Side-chain changes in a minibinder against a YceI-like protein

The target, a YceI-like domain-containing protein from Sunxiuqinia (possibly one domain of it): MKRMKDILRLGTLIAVLFLGIQNLAVAQVSYMLDEAESSAFVRGTSTIHDWEMKVEQLQGSITLAEAGSINSLQKGNFQTNVESLKSDRNLMNKKTYEALKSKKHPQITVQVNSVKEVQGKLVANLVVTIAGQTQKVTDEIELKTLANQALSVQGILDLKMTSYQVEPPVALMGTIKTDDEVKVAYHLIFKQK

The starting design, a helical minibinder of 63 residues: MSEEDLEFAFEQLLGAEESGNINEAAYRLIRSVLERALRRGSPYFTRRSIRKMRAFLRRIRSQ

The two are predicted to dock like this:
Amino acid sequence: MKRMKDILRLGTLIAVLFLGIQNLAVAQVSYMLDEAESSAFVRGTSTIHDWEMKVEQLQGSITLAEAGSINSLQKGNFQTNVESLKSDRNLMNKKTYEALKSKKHPQITVQVNSVKEVQGKLVANLVVTIAGQTQKVTDEIELKTLANQALSVQGILDLKMTSYQVEPPVALMGTIKTDDEVKVAYHLIFKQK
Amino acid sequence: MSEEDLEFAFEQLLGAEESGNINEAAYRLIRSVLERALRRGSPYFTRRSIRKMRAFLRRIRSQ
């Protein structure tokens, strides 16, 4: 009888410790990109002038191990349709879609592998897929926590078209040439699910 | 030169006027290409496109 009471007390103590350990488990927090409050612009240069295209549709989410801590990122995925890239110029849009091979590769995707602090700066490690080609790139980001617990992430991603086997557009027998370097300026608002 | 090439050249001139950073030498070259193509004419150009291009060229010449 006494030994059975001791075994039951030990079993209760072990169960309490096990429940307490599980209460320390980190709960993941998922955020959705707020498309209406977010923006992304593709900017470049050419023989004649600077140009810009807006990303009119952008979808994505991130999962953090700890709310508000971008360093705790476990998963991040973003996508846009190539044909959601828009300028005010219809033929510029058409040439962009052709250069990006939009019929065969209709989406641009970004996977976020990690965000790490390096010398006081936040650096995102990205896997970018454009026109069927995949590149690993890094980008410095700026994070702000907003009053409603939303996250604001800003940055400028430098890309080269030729890194994705995309030839910069040319026209008028080479009189108009698009420069290879492209800057993607983004301001992303993430809200908890 | 195709109608699409001329319409693209026209789009680039319009874009350059809206841009804060343009290459003036390239702008003048493309403008002269457009002016010469319009003087030669083409049965494949739409009348609307030709009117828009000519109106644009008259406007910038008077500046």

The target site has three parts: a loop and strand from Thr47 to Asp50, a loop and helix from Asp88 to Glu98, and a largely hydrophobic loop from Pro169 to Ile176. The binder meets them mainly with its first two helices and the connecting loop. All structures and binding effects here are computed, and however plausible, none has been measured. Each step mutates the working design, the best binder so far, and is compared with it.

Step 1. Q: What does Gly15Leu/Ile30Trp do? A: The variant ranks lower and is dropped. Gly15, in helix 1, only grazes target His49 and Arg89, while Ile30, in helix 2, rests against target Ile48, Leu172, Thr175 and Ile176. With both enlarged, no reliable binding pose emerges. Crowding at either position is a plausible cause.

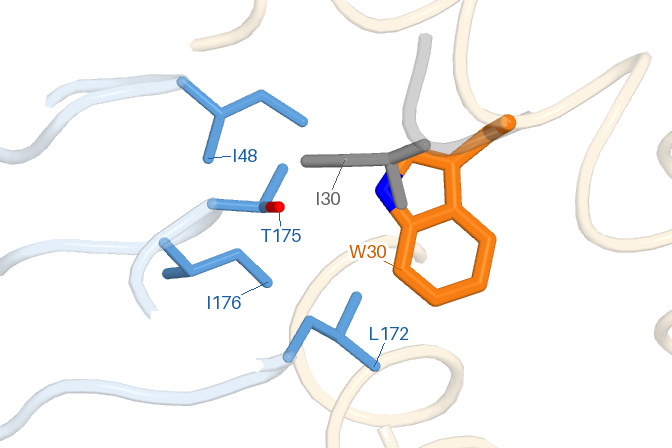
Ile30Trp, laid onto the earlier design's pose, near target Ile48, Leu172, Thr175 and Ile176, with the old side chain gray, the new one orange and target residues blue. The close-ups each come from a single predicted structure, whose polar contacts are dashed; the text goes by what most predictions agree on, which may be fewer bonds.

Step 2. Q: How does Phe8Arg fare? A: It is predicted to bind more weakly, so Phe8 stays. This helix 1 ring lies against target Leu91, Lys95, Ala171 and Ile176, and the arginine variant cannot be placed with confidence. A positive charge probably suits neither the hydrophobic surface nor the neighboring lysine.

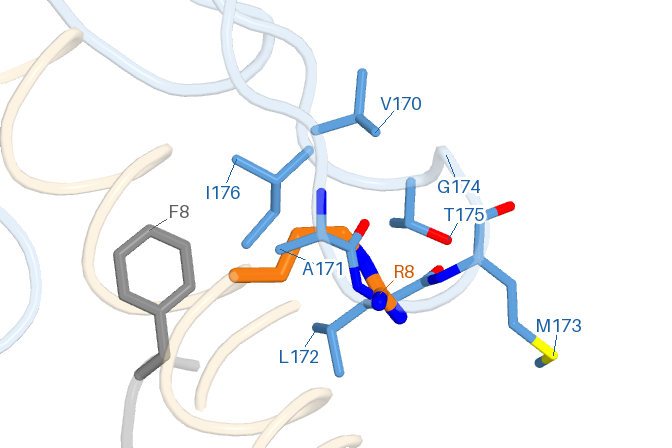
Phe8Arg, laid onto the earlier design's pose, beside target Val170 to Ile176.

Step 3. Q: What follows from Ala9Gly/Tyr27Phe? A: The pair ranks higher and joins the working design. Ala9 in helix 1 touches target Leu172, whereas Gly9 just brushes Ala171, Leu172 and Ile176. In helix 2, residue 27 loses its hydroxyl but stays against target Ile48. Binder Met1 and Glu4 gain contacts with target Met173 and Lys95, respectively, while binder Asn21 and Asn23 lose hydrogen bonds and Phe8 leaves target Ile176. The binder may be settling differently, but neither mutation can be credited alone.

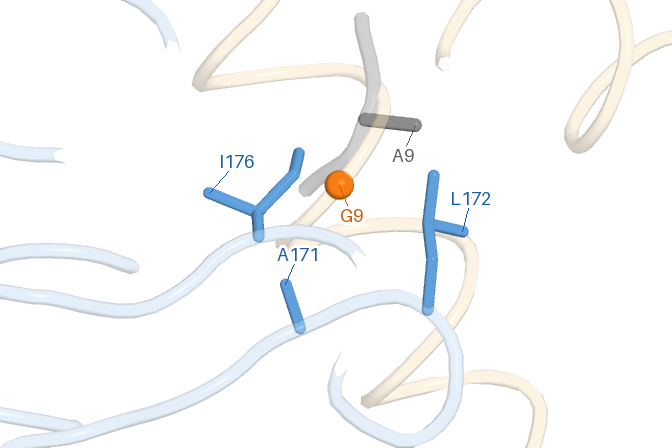
Ala9Gly near target Ala171, Leu172 and Ile176.

Step 4. Q: What happens with Gly9Ala/Met53Ala? A: Predicted binding is much weaker, with no dependable pose, and both are discarded. The restored methyl at position 9 may crowd the target's Leu172 loop, although the starting design accommodates it. Met53, in helix 3, has no steady target contact, so shortening it might instead disturb the binder's own fold.

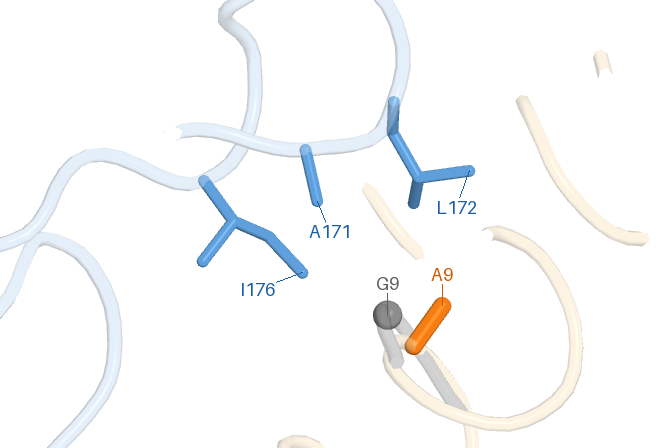
Gly9Ala near target Ala171, Leu172 and Ile176.

Step 5. Q: How does Leu13Phe/Glu18Ile compare? A: It ranks below the working design and is set aside. In helix 1, Leu13 contacts target Ile48 and Glu18 forms a salt bridge with target Arg89. The variant's pose is uncertain. Isoleucine cannot pair with a charge, and the ring may be too bulky, so either could be responsible.

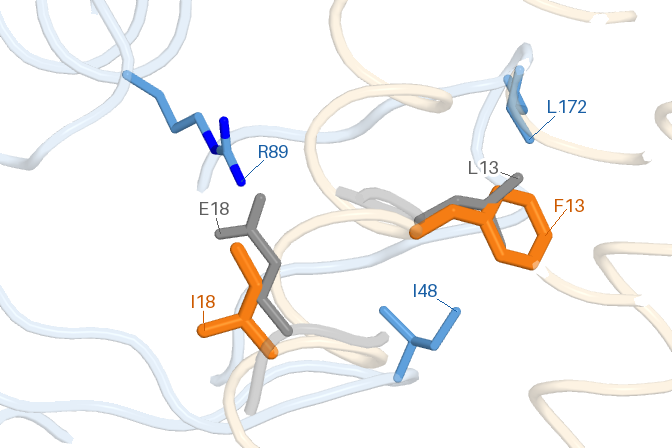
Leu13Phe/Glu18Ile with target Ile48, Arg89 and Leu172.

Step 6. Q: What is the effect of Leu6Tyr/Asn23Phe? A: The prediction is weaker binding, so neither is kept. In helix 1, Tyr6 leans on target Leu172, which Leu6 hardly reaches. In the loop, Phe23 turns a marginal contact into packing and a backbone hydrogen bond with target Ile48. Binder Asn21 also meets target Asp50. These gains leave the decline unexplained.

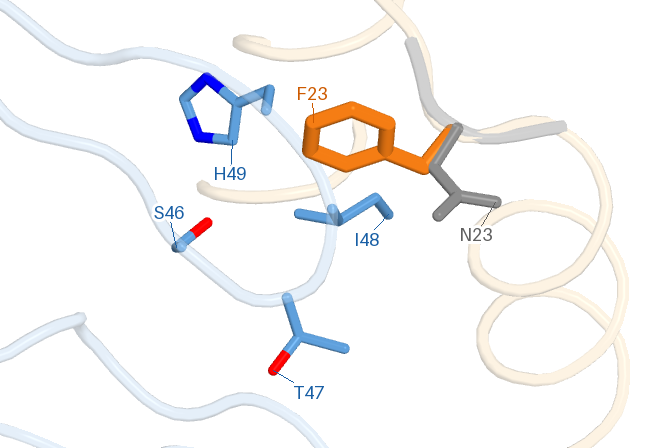
Asn23Phe beside target Ser46, Thr47, Ile48 and His49.

Step 7. Q: Where does Glu11Asn rank? A: Lower, and Glu11 remains. From helix 1, the glutamate lies along target Arg89 and Leu91 and hydrogen-bonds to the backbone of Leu91 and Met92. Asparagine loses those bonds and scarcely meets the target. Shorter and uncharged, it seems poorly equipped to engage the backbone NH groups at the start of the target's helix.

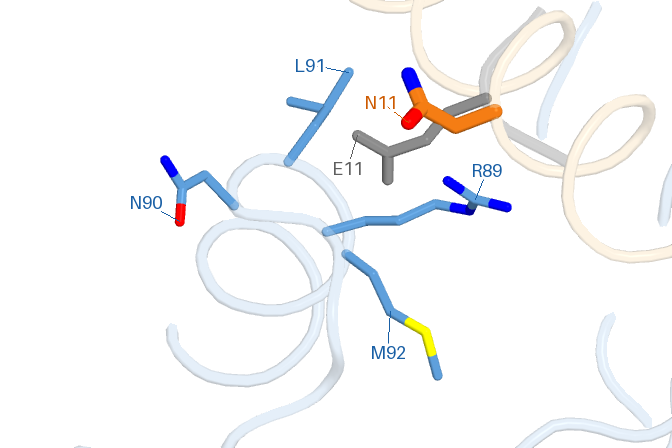
Glu11Asn beside target Arg89, Asn90, Leu91 and Met92.

Step 8. Q: What comes of Asp5Phe/Gly15Ala? A: The design ranks far lower, lacks a credible pose and is abandoned. Asp5, in helix 1, contacts target Ala171 and Leu172 and hydrogen-bonds to the backbone of Leu172 and Met173. A phenyl ring cannot make those bonds, which is a likely cause, though the methyl added at position 15 may contribute.

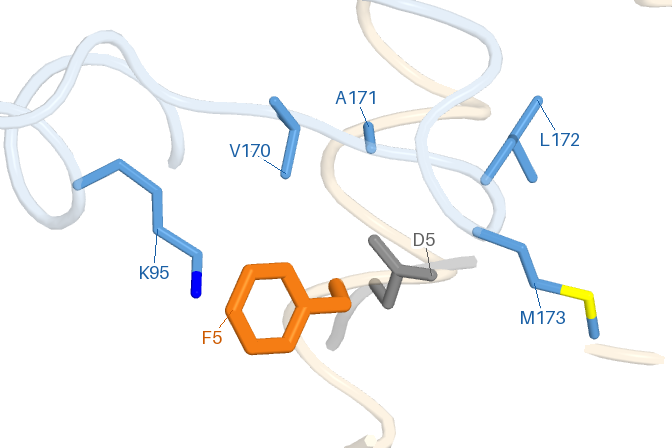
Asp5Phe near target Lys95 and Val170 to Met173.

Step 9. Q: How does Glu4Tyr/Glu18Arg turn out? A: It is expected to bind more weakly, and both glutamates stay. Glu4, early in helix 1, forms salt bridges with target Lys94 and Lys95, though it lies near Glu98. Tyr4 instead packs against those lysines and hydrogen-bonds to target Glu98 and the Lys95 backbone. Arg18 pairs with target Asp88 but brings a like charge close to Arg89. The new contacts apparently do not repay the lost charge pairs.

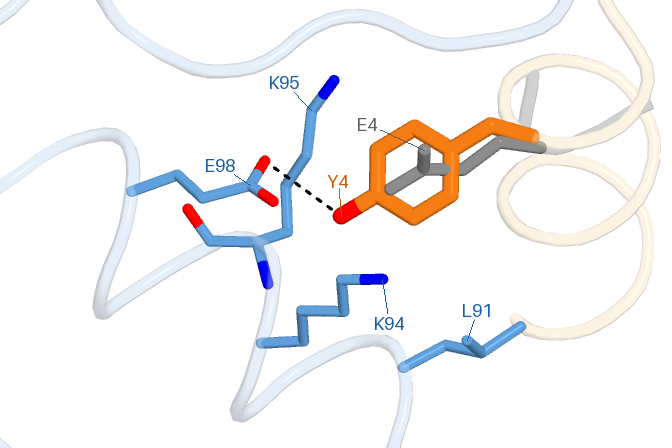
Glu4Tyr near target Leu91, Lys94, Lys95 and Glu98.

Step 10. Q: What does Phe8Leu/Leu14Phe bring? A: A lower rank and no trustworthy pose, so it is not adopted. Phe8 now nestles among target Leu91, Met92, Lys95, Pro169, Val170 and Ala171, a pocket that leucine may underfill. Leu14, also in helix 1, only skims target Arg89, and the effect of a ring there cannot be separated out.

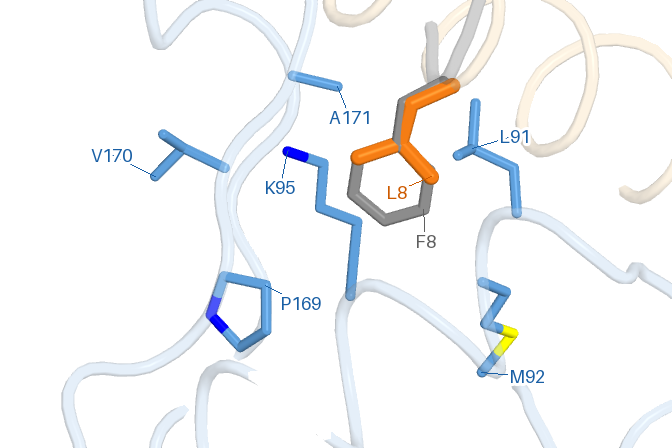
Phe8Leu among target Leu91, Met92, Lys95 and Pro169 to Ala171.

Step 11. Q: How does the binder respond to Gln12Leu/Ala26Leu? A: It ranks lower, and the mutations are dropped. In helix 1, Leu12 keeps Gln12's contact with target Ile176 but loses His49. In helix 2, residue 26 switches from target Thr47 to Ile48, and binder Leu13 moves from target Ile48 to Ile176. Binder Glu11 also loses its hydrogen bonds to the target backbone, suggesting that the leucines nudge helix 1 out of position.

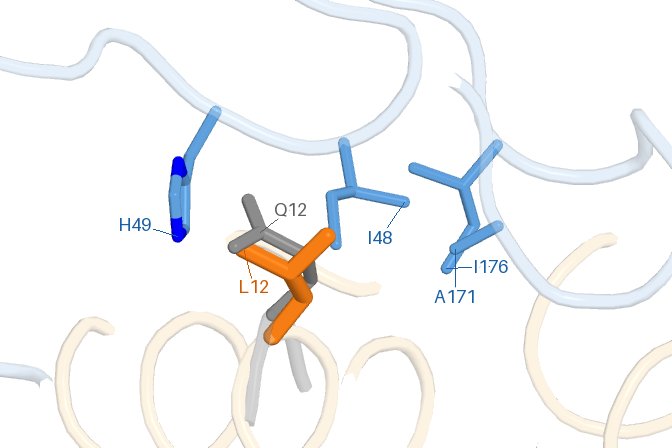
Gln12Leu near target Ile48, His49, Ala171 and Ile176.

Step 12. Q: What results from Phe8Ile/Gly15Thr? A: This variant is predicted to bind far more weakly and is discarded. No convincing pose is found. Isoleucine is hydrophobic but may not fill the space that the Phe8 ring occupies between target Leu91 and Ala171. Both new residues also branch next to the backbone, which could strain helix 1.

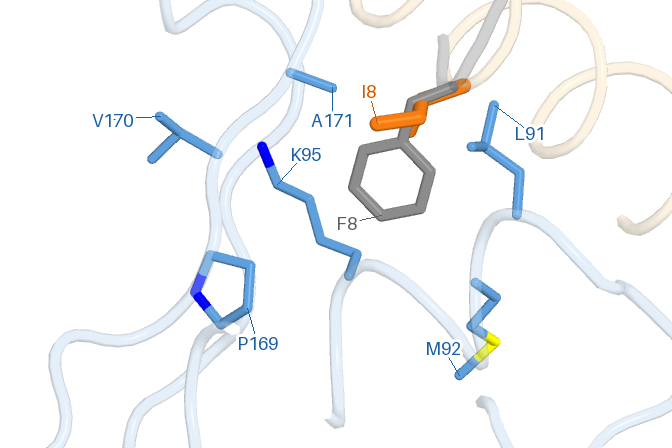
Phe8Ile among target Leu91, Met92, Lys95 and Pro169 to Ala171.

Step 13. Q: What does Phe27Glu change? A: The rank falls, so Phe27 is retained. The ring rests on target Ile48, whereas glutamate makes no lasting target contact. That exposed isoleucine appears to prefer a hydrophobic partner.

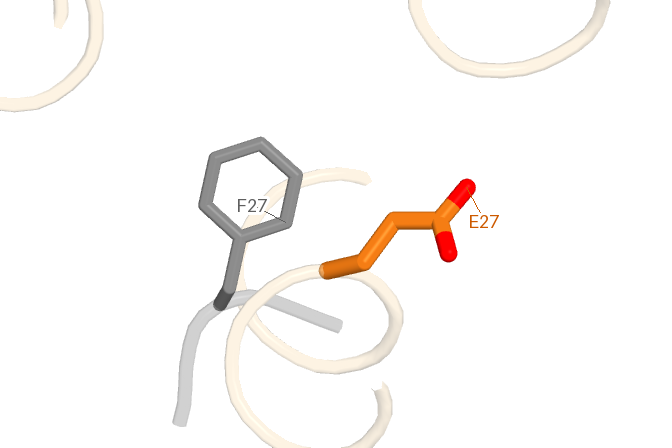
Phe27Glu, with the old binder laid onto the new pose and no target residue close enough to draw.

Step 14. Q: How does Glu4Gln/Glu11Gln perform? A: Modelled binding is weaker, and the working design stands. Gln4 touches target Leu91 and Lys95 but forms no salt bridges. Gln11 hydrogen-bonds to target Arg89 in place of the Leu91 and Met92 backbone, and binder Glu7 gains contact with target Leu91. Since glutamine nearly matches glutamate in shape, negative charge probably matters at one or both positions.

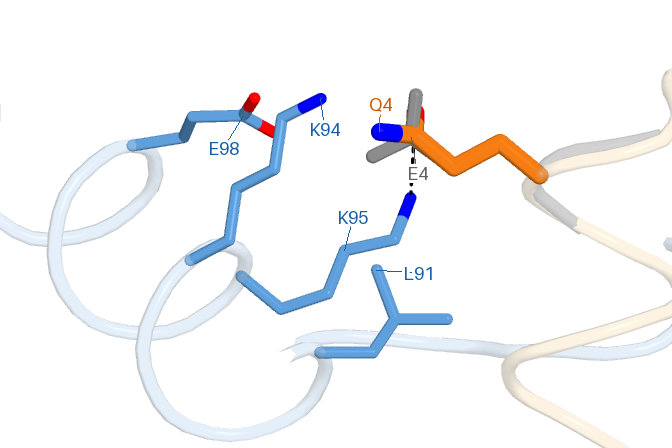
Glu4Gln near target Leu91, Lys94, Lys95 and Glu98.

Step 15. Q: What is the outcome of Glu11Phe? A: It ranks much lower and is not carried forward. The pose becomes unreliable. The ring cannot replace Glu11's hydrogen bonds to the backbone of target Leu91 and Met92, and may not fit there. Together with the asparagine and glutamine variants, this points to a need for glutamate's reach and charge.

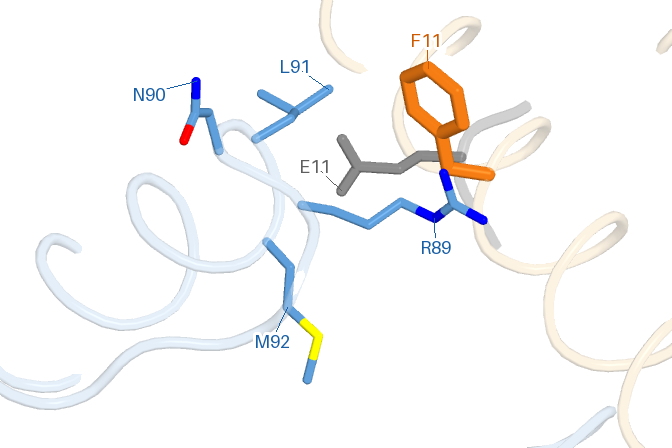
Glu11Phe beside target Arg89, Asn90, Leu91 and Met92.

Step 16. Q: What happens with Gly15Ser/Met53Ile? A: The pair is predicted to bind more tightly and becomes the working design. Where glycine barely reaches, Ser15 packs against target His49 and hydrogen-bonds to Arg89. Binder Asn21 regains its hydrogen bond to target Asp50, while binder Leu13 leaves target Ile48. Ile53, like Met53, has no steady target contact. A small hydroxyl plausibly suits this polar gap, but serine is not tested alone, and the leucine, alanine and threonine variants all carry second mutations too.

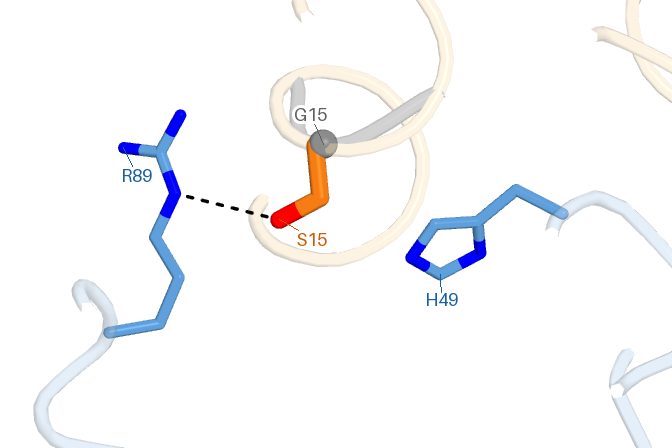
Gly15Ser with target His49 and Arg89.

Step 17. Q: Where does Ile30Ala leave the design? A: It ranks higher, and Ala30 is kept. Ile30 touches target Ile48 and Ile176, and alanine retains only Ile176. However, binder Ala26 gains target Ile48 and binder Val33 gains target Thr175, while binder Gln12 lets go of target Ile176. The smaller side chain may let helix 2 sit closer, which also fits the result with tryptophan in step 1.

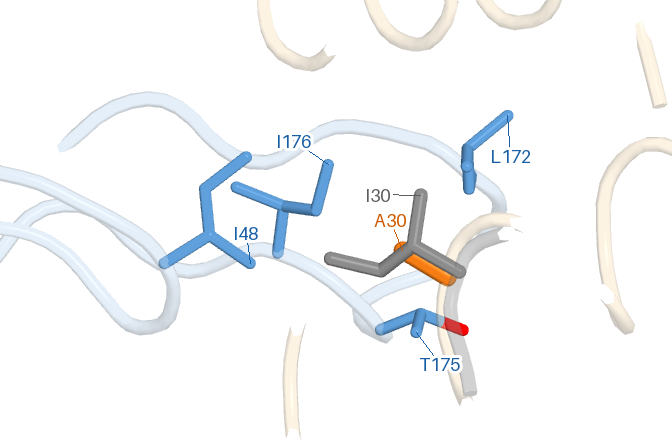
Ile30Ala near target Ile48, Leu172, Thr175 and Ile176.

Step 18. Q: How does Leu14Glu/Asn21Lys fare? A: It ranks lower and is set aside. Glu14 replaces leucine's packing against target Arg89 with a salt bridge. In the loop, Lys21 loses Asn21's hydrogen bond to target Asp50 and merely brushes Ile48 and His49. Binder Gln12 and Leu13 gain contacts, while Ala26 loses target Ile48. The lost bond or packing may outweigh the new charge pair.

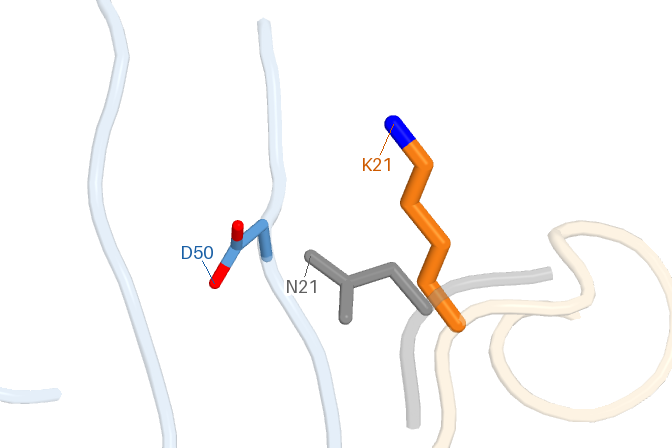
Asn21Lys near target Asp50.

The best design comes from step 17 and carries Ala9Gly/Gly15Ser/Tyr27Phe/Ile30Ala/Met53Ile. It ranks far higher than the start, and its interface is predicted with confidence.

Its sequence: MSEEDLEFGFEQLLSAEESGNINEAAFRLARSVLERALRRGSPYFTRRSIRKIRAFLRRIRSQ

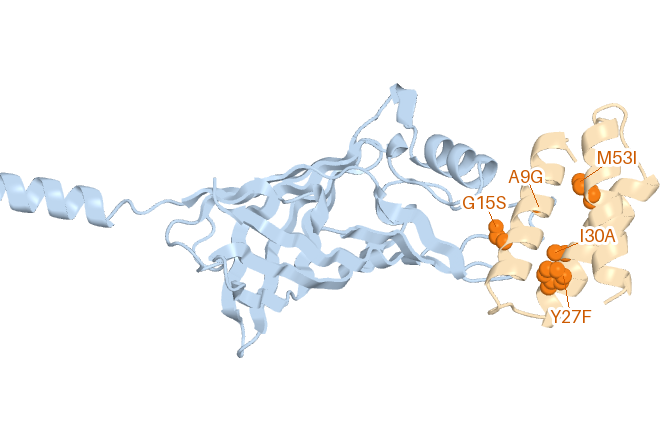
The final complex, with the target pale blue, the binder pale orange and side chains that differ from the start as orange spheres.

The predictions favor a binder anchored by helix 1, with an aromatic Phe8 between target Leu91 and Ala171 and with Glu11 bonding to the backbone of target Leu91 and Met92. Paired mutations lend less direct support to other acidic residues: Asp5 at the backbone of target Leu172 and Met173, Glu4 at target Lys94 and Lys95, and Glu18 at target Arg89.

Around these anchors, the predictions favor a small Ala30 facing target Ile176 and a hydrophobic residue 27 toward target Ile48. Gly9 beside the target's Leu172 loop, Ser15 between target His49 and Arg89, and Asn21 at target Asp50 also belong to the best combination, though none is isolated. The changes to avoid are charge at binder positions 8 and 27, loss of the glutamate at 11, and probably extra bulk at 15 and 30. Added contacts alone do not ensure tighter predicted binding, especially when they replace salt bridges or hydrogen bonds to the target's backbone.